# Nanobody recognition of the nucleoid-associated protein H0X64_09110

The target was H0X64_09110, a bacterial nucleoid-associated protein, of which the sequence used may represent one domain.

Target sequence: MADFMKILQQAQEMQGRIEKMQQDLEAITVHGSAGGGLVTVEANGKGTVTRVKIDPSVVKGDDVEMLEDLVQVAVAEAQKKAQEEQQREMGKAAGGLPLPFNLPF

Starting nanobody (VHH) sequence: QVQLVESGGGLVQAGGSLRLSCAASGFTGKPLYNAWYRQAPGKEREWVAAIRGSGGKIKYADSVKGRFTISRDNAKNTVYLQMNSLKPEDTAVYYCYVLQKSNYWGQGTQVTVSA

Folding the sequences together gives this model.
């Protein structure tokens, strides 16, 4: 009985730290870019894209494939940086111990 | 390791010509987009010219259109910028750029155009 209640308390404390981590990640902003800023992307620490900015110069000249390539690379960079923030925040939530599972973001 | 090495910069009188080269090495696969950028003292880096890896479609900034020509030699993995009718306003550090899986930049080459 006492060992079971202790395990439950430890699980609730871990859940609280994970929830705090997720809130902290939403407040983090990361950026990706391509073409020296022709396309820039903002994402939060969970990897959600929150803004895309496209320089009008790439819209001129009807090269949609170039624009698509720039967006793809800018998004990938922002999401990679979000992933790095997730790993950093996961270390804080686990108190420096490795977690045995991937988080859902 | 990916490297971009620019060459061909230097000092030239107004009205003259220079040809910049950018040799690329260490890439796996074809570039999506090759470009030249420049940065004048105290100004932000600006796009100058671009060529797509597929199909070879070319674009120029309005300020250089008709004077500059971008080209690519796929056998040498080298991109060129032929700069004609140079003006003092073209003075800048010129950067080679490659878009592929990421952004890749050269270290830059100085171009100085004297009046």
């Amino acid at each position: 009985m006492a060992d079971f209640m202790k395990i439950l308390q430890q699980a609730q404390e871990m859940q609280g730290r994970i929830e705090k981590m997720q809130q902290d990640l939403e407040a983090i902003t990361v950026h990706g870019s391509a073409g020296g800023g022709l396309v820039t992307v903002e994402a939060n620490g969970k990897g959600t894209v929150t803004r895309v900015k496209i320089d009008p110069s790439v819209v001129k000249g009807d090269d949609v494939e170039m624009l698509e390539d720039l967006v793809q690379v800018a998004v990938a960079e922002a999401q990679k940086k979000a992933q790095e923030e997730q790993q950093r925040e996961m270390g804080k939530a686990a108190g420096g111990l490795p977690l045995p599972f991937n988080l859902p973001f | 390791q990916v490297q971009l090495v620019e060459s061909g910069g230097g000092l030239v009188q107004a009205g003259g010509s220079l040809r910049l080269s950018c040799a690329a090495s260490g890439f796996t696969g074809k570039p999506l987009y090759n470009a030249w950028y420049r940065q004048a003292p105290g100004k932000e880096r600006e796009w100058v010219a671009a060529i797509r890896g597929s199909g070879g479609k070319i674009k120029y900034a309005d300020s250089v259109k008709g004077r500059f020509t971008i080209s690519r030699d796929n056998a040498k993995n080298t991109v060129y910028l032929q700069m004609n009718s140079l003006k003092p306003e073209d003075t800048a550090v010129y950067y080679c750029y490659v878009l592929q899986k990421s952004n890749y930049w050269g270290q830059g080459t100085q171009v100085t155009v004297s009046a």

The site centred on a target helix carrying acidic Glu65 and Asp69 beside hydrophobic Met66, Leu70 and Val73. It extended to the target's Ser57, Lys60 and Asp63, and to a glycine loop containing Gly35 and Gly36. All structures and binding effects described here were computed, and none was measured. Numbering is sequential along each chain and follows no antibody scheme. Each variant was built on the current lead, initially the starting nanobody, and compared with it.

## The helix face and the glycine loop

The Y33F+Y97D variant showed greatly reduced predicted binding, with no reliable pose. In the starting nanobody, CDR1 Tyr33 lay against target Met66 and Leu70, while CDR3 Tyr97 rested on target Gly35 and hydrogen-bonded to its backbone. Phenylalanine retained a ring, whereas the short, charged aspartate seemed the more disruptive substitute.

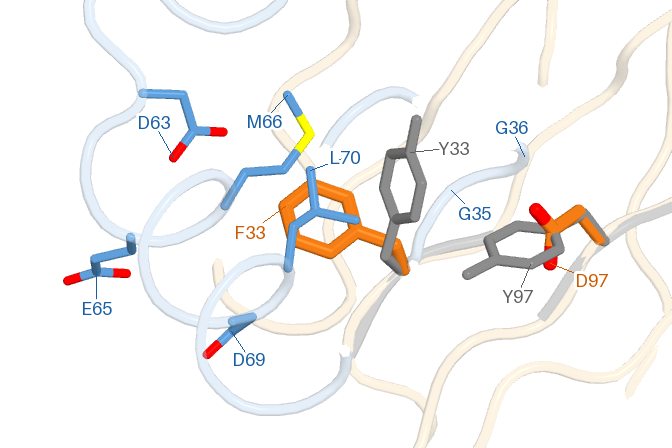
Y33F+Y97D laid onto the earlier pose near target Gly35, Met66 and Leu70, with old side chains gray, new ones orange and target residues blue. These views use one predicted model apiece and draw its polar contacts as dashes; the description keeps to bonds found in a majority of the models.

Introducing Y33I+R52Q was predicted to raise binding substantially, and this variant became the current lead. Ile33 kept the contacts with target Met66 and Leu70 and added Asp69. In CDR2, Gln52 still lay against target Glu65 and Met66 but traded arginine's salt bridges to Glu65 and Asp69 for a hydrogen bond to Asp69. Binder Ala50 also gained contact with target Met66, and binder Lys59 with Asp63. The compact isoleucine may have let the helix sit closer, although neither swap was tested alone.

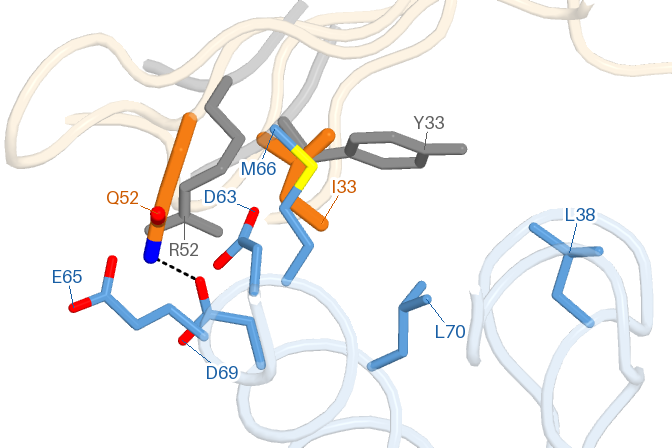
Y33I+R52Q beside target Asp63, Glu65, Met66, Asp69 and Leu70.

Our model estimated that I33R+Q52I sharply diminished binding. Arg33 formed salt bridges with target Asp63, Glu65 and Asp69 but left Leu70, and Ile52 lacked the hydrogen bond to Asp69. The pose shifted, and although binder Asn103 gained contact with target Ala34, binder Leu32, Ala50 and Lys59 lost packing. New charge pairs apparently could not compensate for the displaced hydrophobic fit.

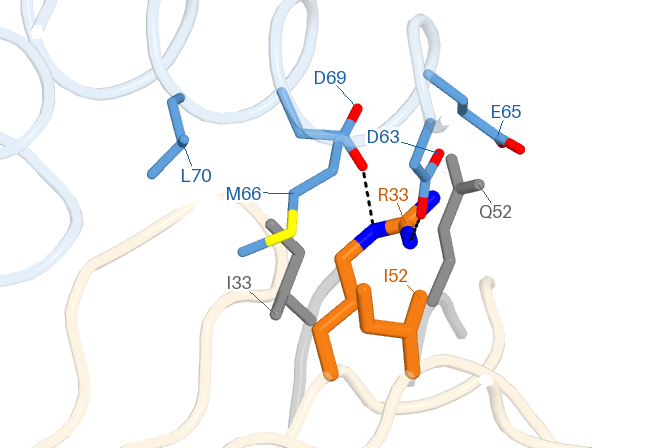
I33R+Q52I beside target Asp63, Glu65, Met66, Asp69 and Leu70.

## Contacts from CDR1 and CDR3

The L32M+S102G variant showed essentially unchanged predicted binding and was not retained. In CDR1, Met32 preserved leucine's contact with target Asp69 and also reached Val73. CDR3 Ser102 had only grazed target Val73 and Glu77, and glycine still grazed Val73, so this position appeared peripheral.

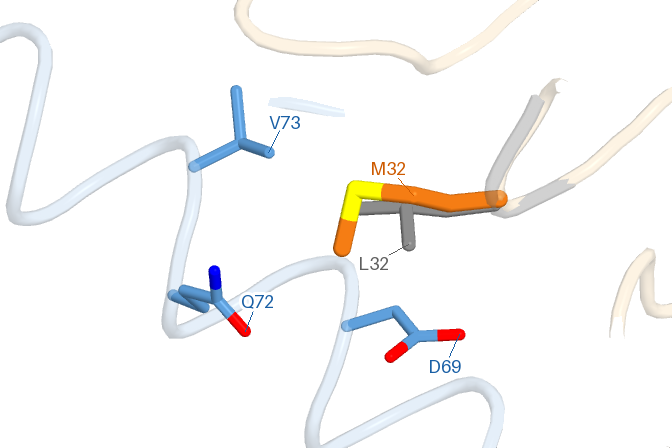
L32M beside target Asp69, Gln72 and Val73.

Introducing Y97F+L99I was expected to lower binding severely, and no dependable pose emerged. Phenylalanine lacked the hydroxyl with which Tyr97 presumably bonded to the target's Gly35 backbone. Isoleucine branches closer to the main chain than Leu99, which had fitted against target Asp69, Leu70 and Val73. Either conservative swap could have been responsible.

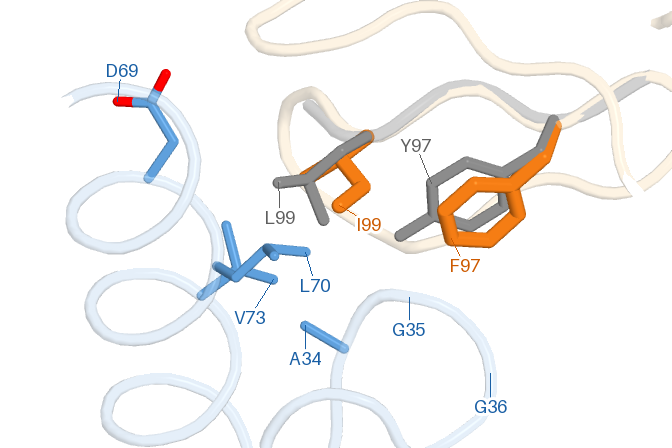
Y97F+L99I laid onto the earlier pose near target Gly35, Asp69, Leu70 and Val73.

Our model estimated that L32P+N103D greatly diminished binding. Pro32 still touched target Asp69. In CDR3, Asn103 had hydrogen-bonded to the backbone of target Ser33 and Gly35, whereas Asp103 bonded to Gly35 and Gly36 and lay against Ala34. These contacts did not explain the loss, though proline may have strained CDR1.

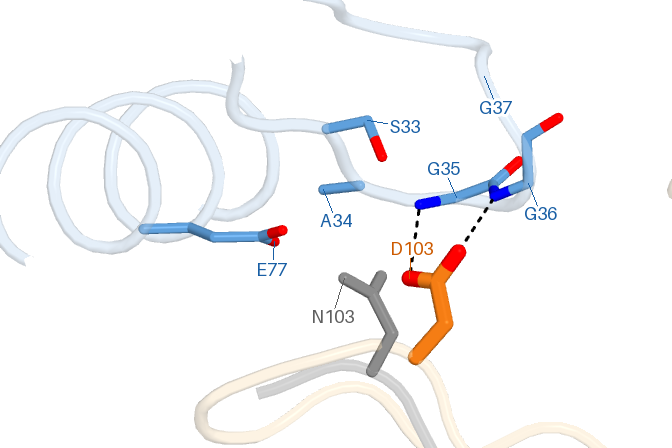
N103D beside target Ser33, Ala34, Gly35 and Gly36.

The I33V+Y97R variant showed far weaker modelled binding and could not be placed with confidence. Valine shortened the side chain facing target Met66, Asp69 and Leu70. Arginine can donate hydrogen bonds, but it offered no aromatic ring to lie against target Gly35.

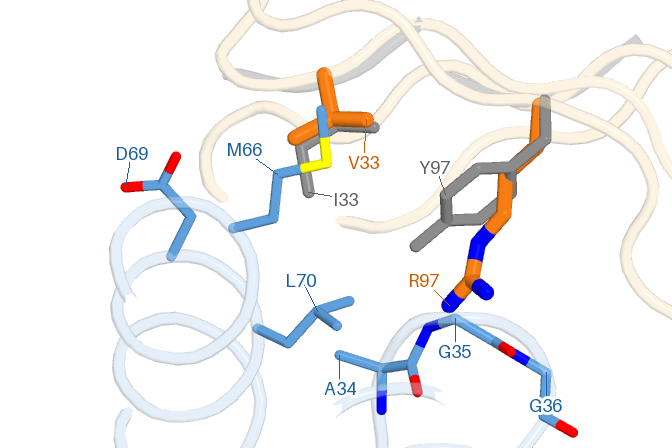
I33V+Y97R laid onto the earlier pose near target Gly35, Met66, Asp69 and Leu70.

## CDR2 and the surrounding contacts

Introducing L32T+Q52E was predicted to lower binding. Thr32 kept contact with target Asp69. Glu52 touched target Met66 and bonded to its backbone, but replaced glutamine's hydrogen bond to Asp69 with a negative charge close to Asp63, Glu65 and Asp69. Binder Ile33 also lost contact with target Asp69, and binder Lys59 with Met66. Repulsion from the acidic patch was the likeliest cause.

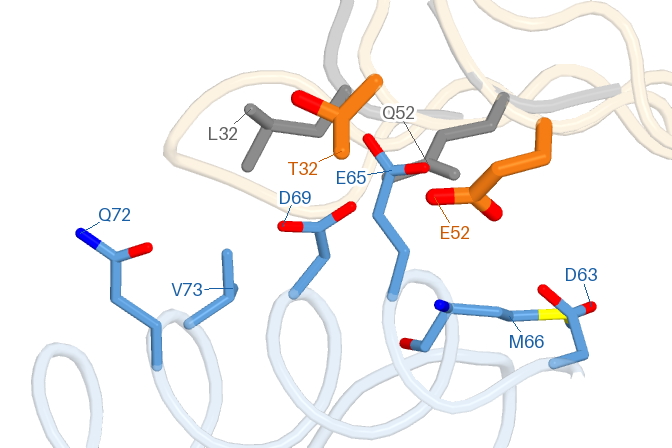
L32T+Q52E beside target Asp63, Glu65, Met66 and Asp69.

Our model estimated that Y97I+S102V steeply diminished binding, leaving the pose uncertain. Isoleucine could not reproduce the side-chain hydrogen bond from Tyr97 to target Gly35. Since position 102 had made only marginal contact, the tyrosine seemed the greater loss, although valine might have crowded CDR3.

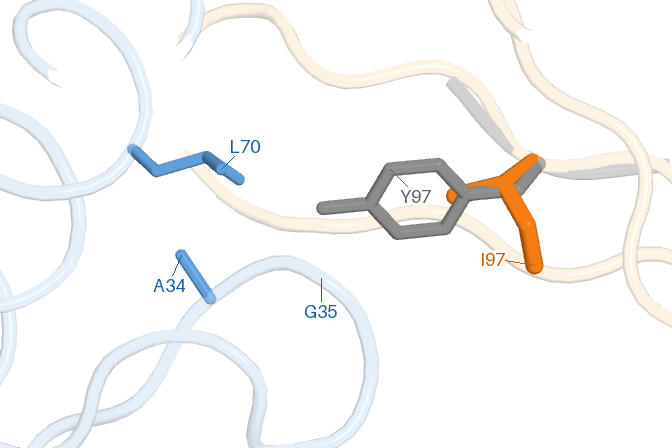
Y97I laid onto the earlier pose near target Ala34, Gly35 and Leu70.

The I51V+Y97L variant showed much poorer predicted binding, again without a trustworthy pose. CDR2 Ile51 had merely brushed target Met66, and valine was a small change. Leucine supplied neither ring nor hydroxyl at position 97, suggesting that hydrophobic bulk alone did not suit the target's glycine loop.

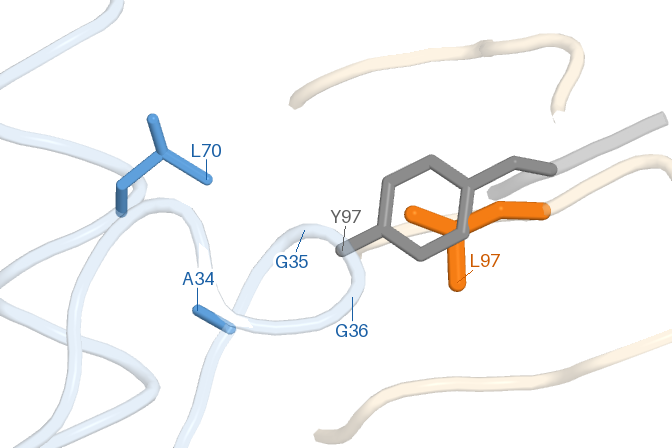
Y97L beside target Ala34, Gly35, Gly36 and Leu70.

Introducing I33A+I51F was expected to lower binding drastically, and the complex had no well-defined arrangement. Alanine removed most of the side chain covering target Met66, Asp69 and Leu70. Position 51 usually points into a nanobody's core, so phenylalanine could also have distorted CDR2.

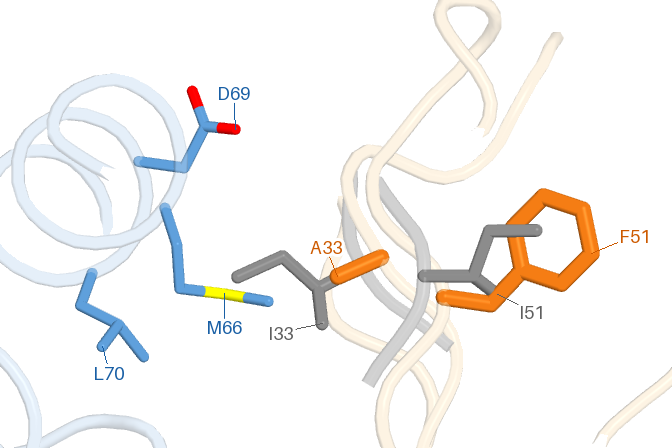
I33A+I51F beside target Met66, Asp69 and Leu70.

Our model estimated that L32F+A50E heavily diminished binding, with no credible pose. Phenylalanine added bulk where Leu32 had met target Asp69. Glutamate put a larger, charged group where CDR2 Ala50 had rested on target Met66, plausibly a poor match for a hydrophobic side chain flanked by acids.

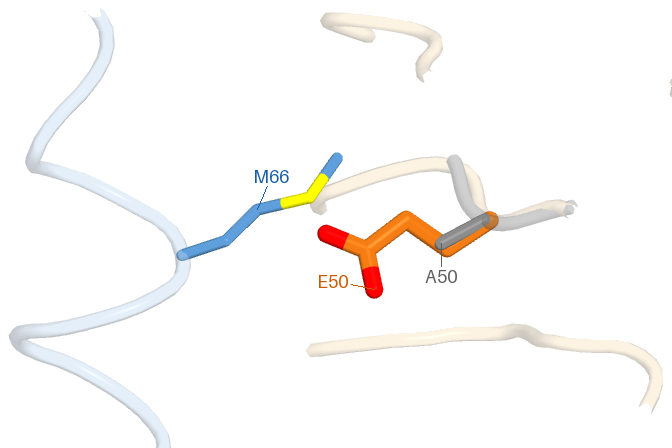
A50E laid onto the earlier pose near target Met66.

## The target backbone and the acidic patch

The Y97R+N103T variant showed strongly reduced predicted binding and no convincing pose. Both original residues had hydrogen-bonded to target Gly35, and Asn103 also to Ser33. Flexible arginine and shorter, branched threonine probably could not recreate that geometry.

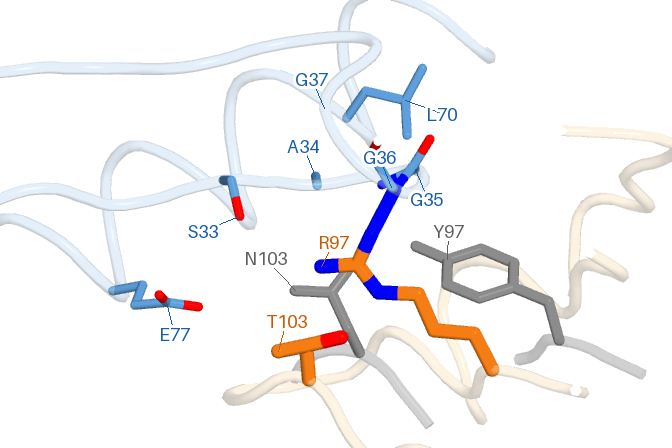
Y97R+N103T beside target Ser33, Ala34, Gly35 and Gly36.

Introducing K59R+L99P was predicted to lower binding sharply, leaving the placement unresolved. CDR2 Lys59 had bonded to the backbone of target Lys60 and Asp63 while lying against Asp63 and Met66. Arginine kept its charge but changed its shape. Proline removed the reach of Leu99 toward target Leu70 and Val73 and may have bent CDR3, so the cause remained ambiguous.

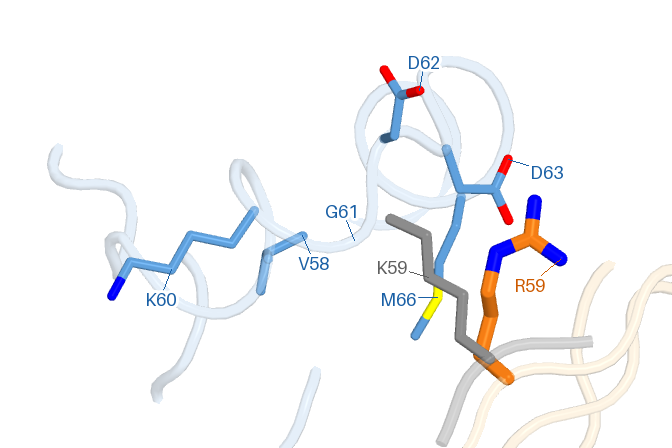
K59R beside target Lys60, Asp63 and Met66.

Our model estimated that Q52R+N103D boosted binding, and this variant became the current lead. Arg52 kept its packing against target Glu65 and Met66 and restored the salt bridges to Glu65 and Asp69. Asp103 exchanged the backbone bond to target Ser33 for one to Gly36, kept that to Gly35, and lay against Ala34 and Gly35. Either swap could have supplied the gain, but the result pointed to proline as the likelier liability in L32P+N103D.

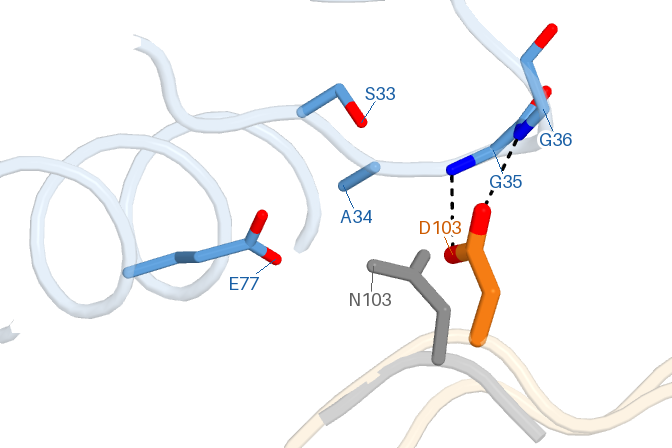
N103D beside target Ser33, Ala34, Gly35 and Gly36.

The R52Y+K57R variant showed a large fall in modelled binding and yielded no reliable pose. Tyrosine could not form the salt bridges that Arg52 made with target Glu65 and Asp69. Because neutral glutamine had been tolerated there, the ring's bulk may also have mattered. CDR2 Lys57 had only skimmed target Asp63, Glu65 and Met66, and arginine preserved its charge.

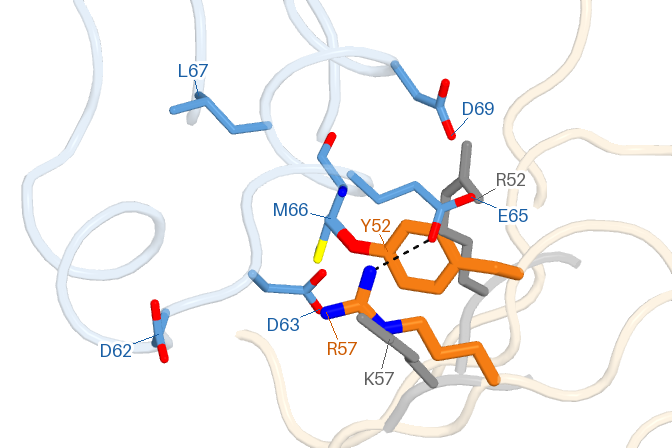
R52Y+K57R beside target Asp63, Glu65, Met66 and Asp69.

Introducing G55S+Q100S was expected to leave binding roughly intact, and the current lead stood. Neither glycine nor serine at CDR2 position 55 made a persistent target contact, and CDR3 Ser100, like the glutamine before it, only brushed target Val73.

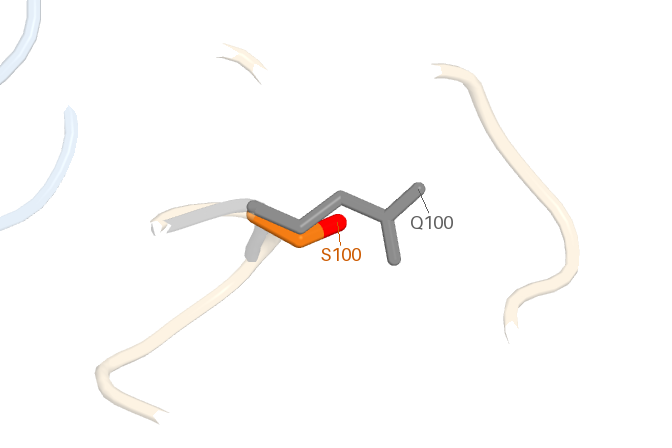
Q100S, with no target residue close enough to be drawn.

## The complete interface

The best design was the Q52R+N103D variant. With Arg52 restored, it differed from the starting nanobody only by Y33I+N103D. Its predicted binding was far better than that of the start, and its modelled interface was moderately confident.

Final sequence: QVQLVESGGGLVQAGGSLRLSCAASGFTGKPLINAWYRQAPGKEREWVAAIRGSGGKIKYADSVKGRFTISRDNAKNTVYLQMNSLKPEDTAVYYCYVLQKSDYWGQGTQVTVSA

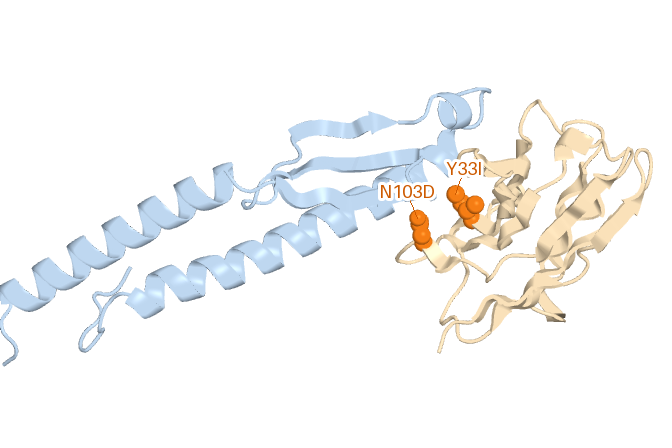
The final complex, with the target pale blue, the binder pale orange and the side chains that differ from the start as orange spheres.

Although swaps were always paired, the predictions favored a consistent pattern. Against the target's helix, they favored medium-sized aliphatic residues at binder positions 33 and 99, alanine at 50 and leucine or methionine at 32. The acidic patch was best matched by Arg52, with glutamine tolerated, and Lys59 engaged the neighbouring backbone.

At the target's glycine loop, the predictions favored backbone hydrogen bonds from binder Tyr97, Asp103 and framework Tyr37. Framework Trp105 rested on target Gly36, and Trp47 on Leu38 and Ser57, though none of these framework residues was varied. Binder positions 55, 100 and 102 accepted small residues with little predicted effect.

Every variant lacking Tyr97 fared far worse in the predictions, making its replacement the clearest change to avoid. The predictions also weighed against glutamate at binder positions 50 or 52, proline at 32 or 99, and a charged or much smaller side chain at 33.